Scientist: The target is the restriction endonuclease MjaI, and the binder is a nanobody directed at a site made of helices, strands and loops.

The target sequence is: MVVNRTFDGYQSEIQTIYGQLEKILKIKIEPAPDEWDRGYNVDYFIKIKNKYIGLQIKPAGYEYITQIINEREQQKKTHKKFTLKYGGEVFYVISITEGKNKIIHNPEVIEKIKKEIEKLKKS

The starting nanobody is: QLQLQESGPGLVKPSETLSLTCTVSGGSISNYFYKWGWIRQPPGKGLEWIGNIYYYGYTSYNPSLENRVTISVDTSKNQFSLKLSSVTAADTAVYYCARSESNRRLLESLDYRGQGTLVTVSS

Computed backbone of the complex, before any changes:
């Protein structure tokens, strides 16, 4: 069993970004298989019917936020490949740490994810 | 215009629970761009952060108070609340409810605050 980062935070999942997104979106968010992580930079997914929305969650310190934003542009090509194969968009969620808490730095992405969920439910 | 109003008893006996409600009007509490919190000012002292809550239930507390504090939200009433257990005279203060941006610290980005309510802990 791989019990690295993901499962040191495993007992603290309620304080994680993915846990916060599950409560906001009221939908199950599942860890991506290794193929999706390595091939498409997708860390988590939301399944809607036979299609998949990808999430890439990037933790950052305040001093690295500009670098993280620039990396988003570089990864658009791999995300487009995911969308072509699996039908849904991939969203980039920036996480910053404030004390012991993780917070969403770019909350506007939540609206985009909601719109994609509704779009895929109707298609 | 957004307004926040504190309500609750102004006198609490030692060892009992201090309970306050903040009613939000002029805007919805169900907004992932903001968080909602409690601060206090003991007589002759500066402002002290108590904690904050996101409308979906995620909380953060001042470590010095976390064993005695509970913040909760009722989105159907557009309200959030504070419970502080086992109070002593040291908990006498003016209590304020407040809003800040979801991705910034409450005391550093507070944009709306109630007028405050004095709570006295006395036997």
């Amino acid at each position: 069993m791989v019990v690295n980062r993901t499962f040191d935070g495993y007992q603290s999942e309620i304080q994680t970004i993915y846990g916060q997104l599950e409560k906001i979106l009221k939908i199950k968010i599942e860890p991506a298989p290794d193929e999706w992580d390595r091939g498409y930079n997708v860390d988590y997914f939301i399944k809607i019917k036979n299609k998949y929305i990808g999430l890439q969650i990037k933790p950052a310190g305040y001093e690295y936020i500009t670098q993280i934003i620039n990396e988003r542009e570089q990864q658009k090509k791999t995300h487009k490949k995911f969308t072509l194969k699996y039908g849904g968009e991939v969203f980039y969620v920036i996480s910053i740490t404030e004390g012991k808490n993780k917070i969403i730095h770019n909350p506007e992405v939540i609206e985009k994810i909601k719109k994609e969920i509704e779009k895929l439910k109707k298609s | 215009q957004l307004q926040l109003q504190e309500s609750g008893p102004g006198l609490v006996k030692p060892s009992e629970t201090l309970s306050l409600t903040c009613t939000v009007s002029g805007g919805s509490i169900s907004n992932y761009f903001y968080k909602w919190g409690w601060i206090r000012q003991p007589p002759g002292k500066g402002l002290e952060w108590i904690g904050n809550i996101y409308y979906y239930g995620y909380t953060s507390y001042n470590p010095s108070l976390e064993n005695r504090v509970t913040i909760s939200v009722d989105t159907s009433k557009n309200q959030f609340s504070l419970k502080l257990s086992s109070v002593t005279a040291a908990d006498t203060a003016v209590y304020y409810c407040a809003r800040s941006e979801s991705n910034r610290r409450l005391l550093e980005s507070l944009d709306y605050r109630g007028q405050g309510t004095l709570v006295t802990v006395s036997s």

How do they meet?

Colleague: Numbering each chain sequentially, without an antibody scheme, CDR1 lies against the target helix bearing P107, I110 and E111. CDR2 spans the target's Q20 to I24 helix and its strand residues from E98 to I103, while CDR3 reaches target H105. All the structures and binding effects here are computed predictions, not laboratory measurements.

Scientist: The first candidate is F33I, in CDR1, where the phenylalanine rests on target P107 and E108. Is it a weaker or stronger partner?

Colleague: Much weaker, the prediction says. No reliable bound arrangement emerges. A flat ring probably covers the proline in a way that branched isoleucine cannot. F33 stays in the parent sequence, our best design so far.

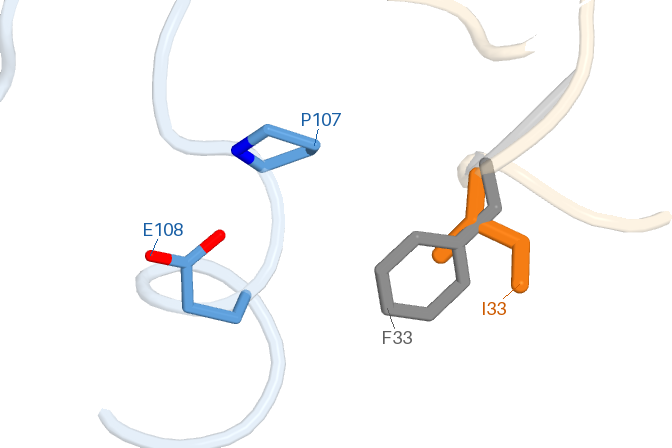
F33I beside target P107 and E108, with the old side chain gray, the new one orange and target residues blue. Each close-up shows one of several predicted models, with close polar atoms joined by dashes; the discussion ignores those that don't recur across predictions.

Scientist: Its neighbour Y32 touches target I110 and hydrogen-bonds to E111. Relative to the parent sequence, is Y32R tighter or looser?

Colleague: Looser, as modelled, so it is set aside. Its placement is uncertain. Arginine could in principle pair with the glutamate, but may be a poor substitute for a ring against I110.

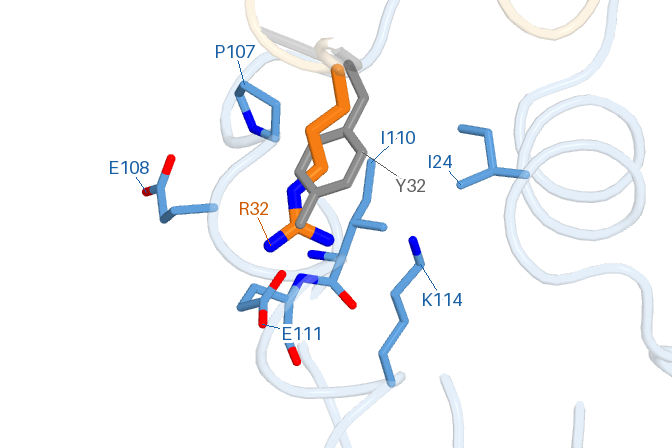
Y32R overlaid on the earlier design's pose, near target I110, E111 and K114.

Scientist: Y32N/Y58L changes that same tyrosine along with Y58 in CDR2, which contacts target Q15, Q20 and N101 and hydrogen-bonds to the K102 backbone. Does the pair weaken binding?

Colleague: No, predicted binding is stronger, and this becomes the parent sequence. N32 still touches target I110 but lacks the E111 bond, while L58 sits against target I14 and N101. Leucine may suit the hydrophobic I14, though this candidate alone cannot credit either swap.

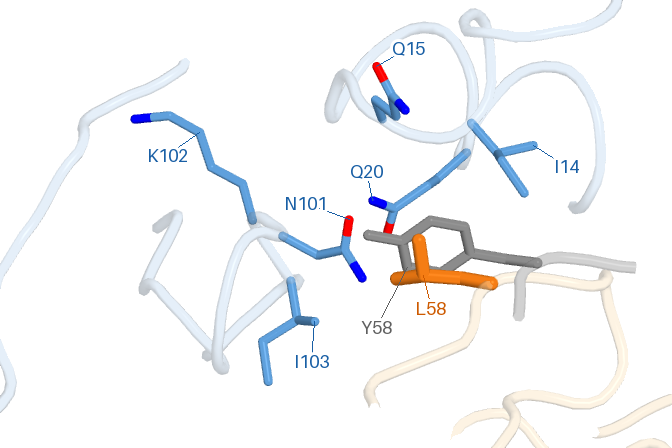
Y58L among target I14, Q15, Q20, N101 and K102.

Scientist: What would you expect from L58M, replacing the leucine that now lies on target I14 and N101?

Colleague: I would expect far weaker binding. The nanobody finds no convincing position on the target. Methionine is also hydrophobic, so leucine's compact, branched shape may be what counts. L58 stays.

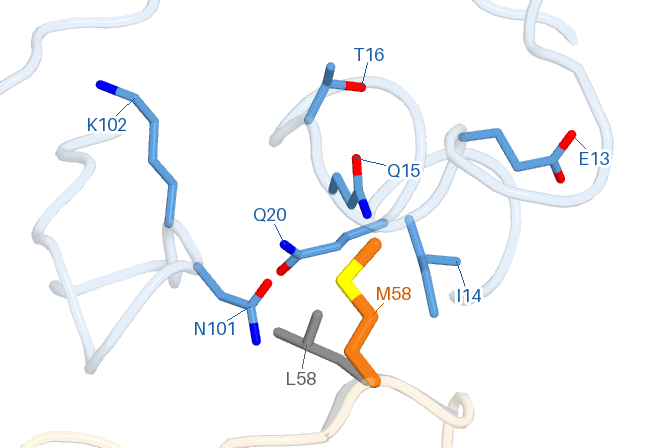
L58M overlaid on the earlier design's pose, near target I14, Q15, Q20 and N101.

Scientist: G57 in CDR2 only grazes target I14. Your verdict on G57E: tighter, looser or the same?

Colleague: Tighter, by prediction. E57 forms a salt bridge with target K23, and binder L58 gains contact with target Q15. The charge pair may help, as may a small adjustment of the loop. G57E joins the parent sequence.

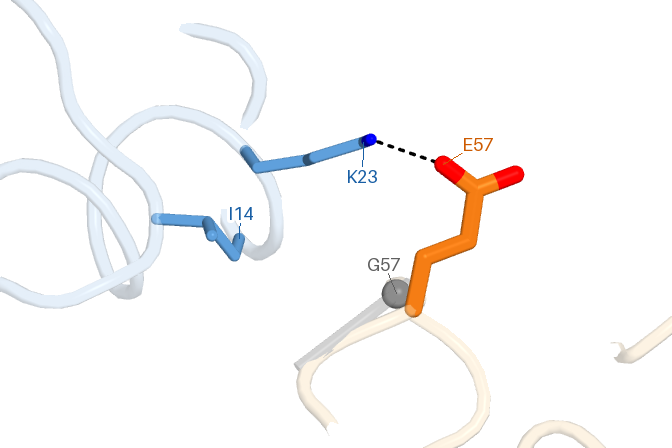
G57E with target I14 and K23.

Scientist: Next door, Y56 lies across target Q20, K23 and I24. Does Y56V improve complementarity?

Colleague: No, computed binding worsens greatly, and no dependable complex results. Valine is probably too short to span that helix face as the tyrosine does, so Y56 is kept.

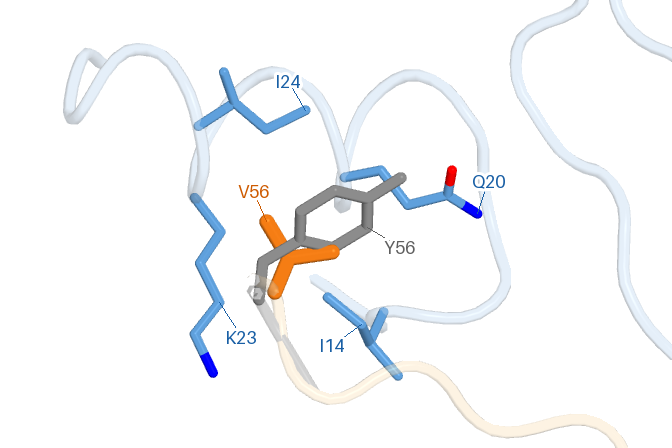
Y56V overlaid on the earlier design's pose, near target I14, Q20, K23 and I24.

Scientist: In CDR3, S102 just brushes target I103 and P107. Is the S102E candidate a weaker or stronger partner?

Colleague: Far weaker, it appears from the prediction, so serine stays. There is no trustworthy structure to explain why. Glutamate might crowd a tight space or be repelled by the target's nearby E108.

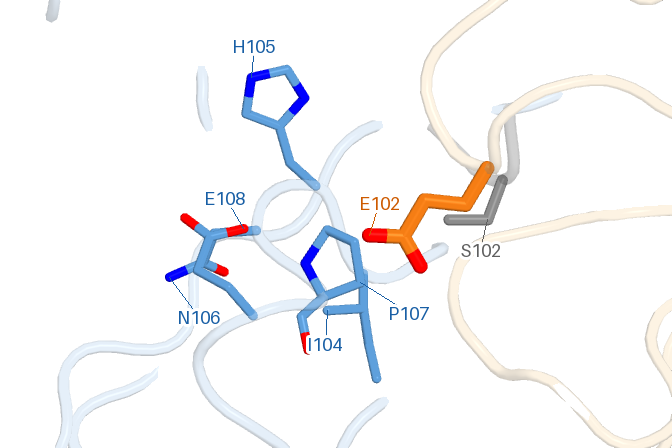
S102E overlaid on the earlier design's pose, near target H105, P107 and E108.

Scientist: F33I/E57Q replaces both the ring on target P107 and E108 and the charge paired with target K23. Is it tighter or looser than the parent sequence?

Colleague: Much looser in the model, with no clear docking position, and neither swap is kept. F33I was already damaging alone, so this says little about glutamine at 57.

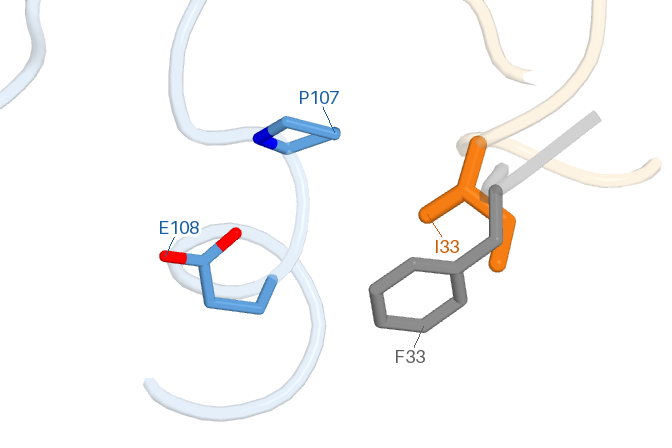
F33I with target P107 and E108.

Scientist: Y56L/L58F alters two CDR2 residues: Y56, on target Q20, K23 and I24, and L58, on target I14, Q15 and N101. Does it make a weaker binder?

Colleague: Yes, a far weaker one is predicted, and its contacts cannot be assigned. Moving the aromatic ring from 56 to 58 may spoil the fit at either place or both. The parent sequence stands.

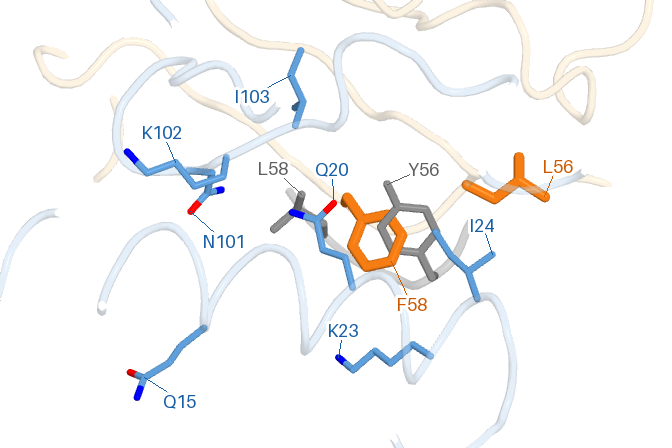
Y56L/L58F among target Q15, Q20, K23, I24 and N101.

Scientist: N32Y returns the starting tyrosine to CDR1, where asparagine touches target I110. What would you expect that to do, if anything?

Colleague: Probably strengthen binding, going by the prediction, and it enters the parent sequence. Y32 contacts target I24, I110 and E111 and hydrogen-bonds to E111. Binder F33 also reaches E111 and L58 reaches target Q20, although E57 loses its salt bridge. Tyrosine seems to suit this spot by offering a ring to the isoleucines and a hydroxyl to the glutamate. That suggests Y58L drove the earlier paired gain.

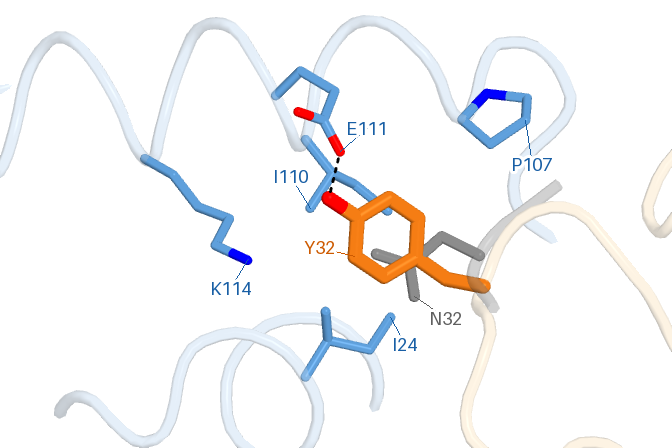
N32Y with target I24, I110 and E111.

Scientist: Y54 in CDR2 leans on target E98 and I103 and hydrogen-bonds to E98. Is Y54V tighter, looser or the same?

Colleague: Much looser, as computed, so Y54 stays. Valine makes no consistent target contact, presumably for lack of reach. Binder F33 loses target E111 and L58 loses target Q15, and a new contact between binder R105 and target Y62 does not compensate.

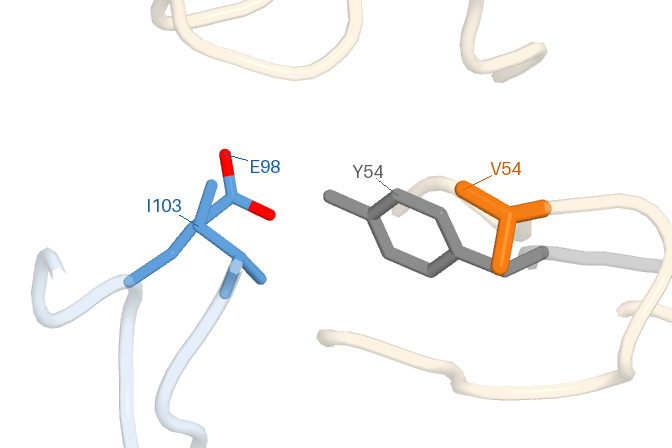
Y54V with target E98 and I103.

Scientist: The binder's N103, in CDR3, touches target H105 and P107 and hydrogen-bonds to the H105 backbone. Does N103M improve the fit?

Colleague: No, predicted binding falls sharply. Methionine touches target I96 instead. Binder E57 regains target K23, but F33 loses target E108 and E111, and binder N52 loses its bond to target E98. Asparagine's amide probably anchors the loop through a bond that methionine's side chain cannot make, and it is retained.

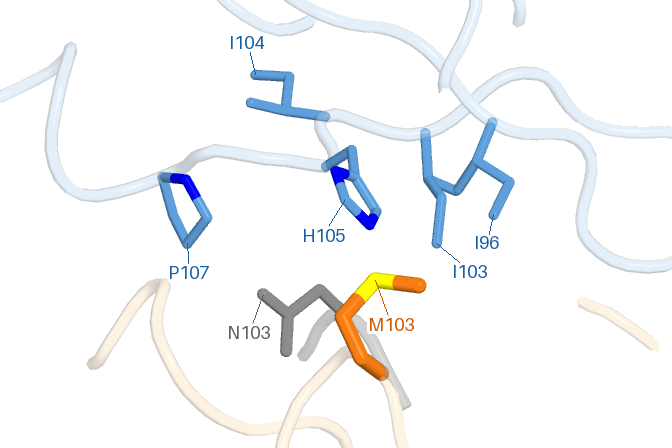
N103M with target I96, H105 and P107.

Scientist: Y32K/N52H replaces the tyrosine on target I24, I110 and E111, plus that CDR2 asparagine bonded to E98. A weaker or stronger partner?

Colleague: Far weaker, the model suggests, with no settled binding geometry, so both swaps are dropped. Lysine may share arginine's shortcomings at 32, and histidine may fit poorly at 52, but their effects cannot be separated.

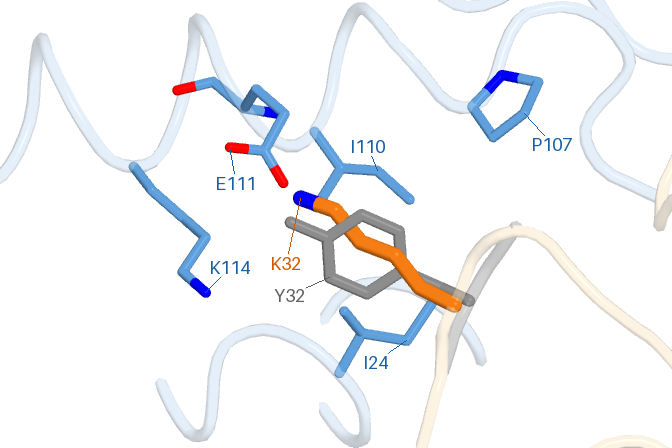
Y32K overlaid on the earlier design's pose, near target I24, I110 and E111.

Scientist: L58 now contacts target I14, Q15, Q20 and N101. Against the parent sequence, is L58F alone tighter or looser?

Colleague: Much looser, by prediction, so leucine remains. The ring keeps target Q15, Q20 and N101 but trades I14 for I103, and binder S60 loses its bond to N101. Binder Y56 gains a bond to target Q20, and framework E66 touches target K100. The bulkier ring likely seats the loop less well, despite those added contacts.

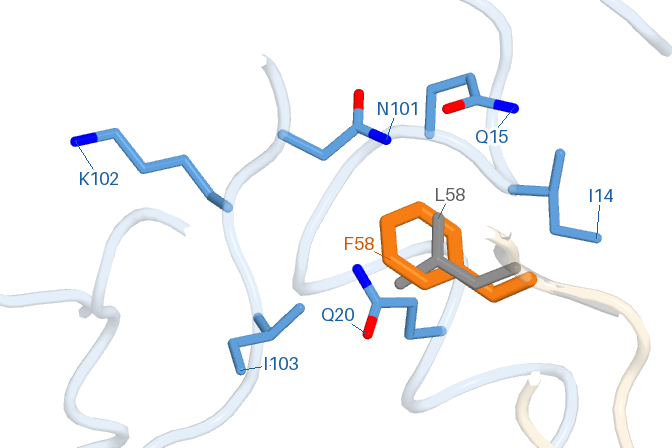
L58F among target I14, Q15, Q20, N101 and I103.

Scientist: T59 in CDR2 hydrogen-bonds through its backbone to target N101. Does T59A weaken binding?

Colleague: No, modelled binding is about unchanged. Alanine keeps the backbone bond, which probably explains the tolerance. Binder S60 gains a bond to the target's E98 backbone and E66 touches target K100, without clear benefit. The parent sequence keeps T59.

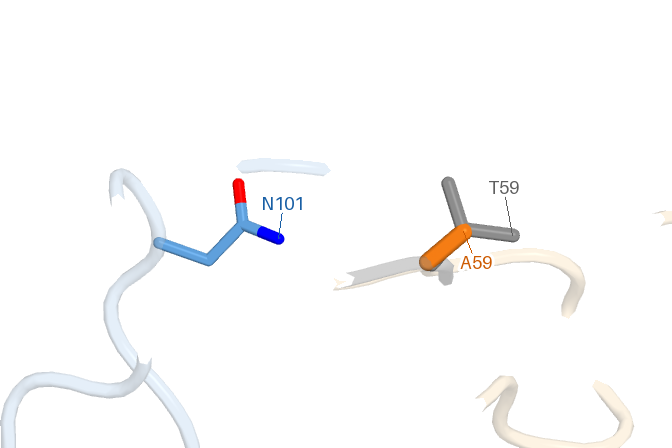
T59A with target N101.

Scientist: Which candidate ranks best overall?

Colleague: The one with G57E/Y58L relative to the start, with tyrosine back at 32. Its predicted binding is far better than the starting nanobody's, and its interface is modelled with confidence.

Its sequence is: QLQLQESGPGLVKPSETLSLTCTVSGGSISNYFYKWGWIRQPPGKGLEWIGNIYYYELTSYNPSLENRVTISVDTSKNQFSLKLSSVTAADTAVYYCARSESNRRLLESLDYRGQGTLVTVSS

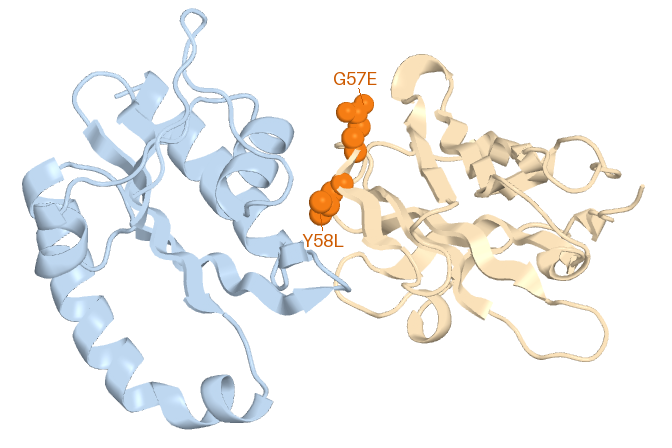
The whole final complex, with the target pale blue, the binder pale orange and the changed side chains, E57 and L58, as orange spheres.

Scientist: So what does this target want from a binder?

Colleague: The predictions favor aromatic side chains against the target's helices: Y32 on I24, I110 and E111, F33 on P107 and E108, and Y56 across Q20, K23 and I24. At 58 they favor a compact leucine beside target I14. Glutamate is preferred to glycine at 57, although its salt bridge is absent from the final model, leaving the reason uncertain.

Polar partners complete the interface. Binder K35, N52, Y54 and S60 surround target E98, with the Y54 ring also covering target I103. Binder S60 and the backbone at 59 hold target N101, framework E66 pairs with target K100, and binder N103 bonds to the target's H105 backbone. Of these side chains, only Y54 and N103 are shown to matter by single swaps, while 59 tolerates alanine.

The predictions argue against trading the rings at 33, 54 or 56 for smaller aliphatic groups, and against arginine at 32, methionine or phenylalanine at 58, glutamate at 102 and methionine at 103.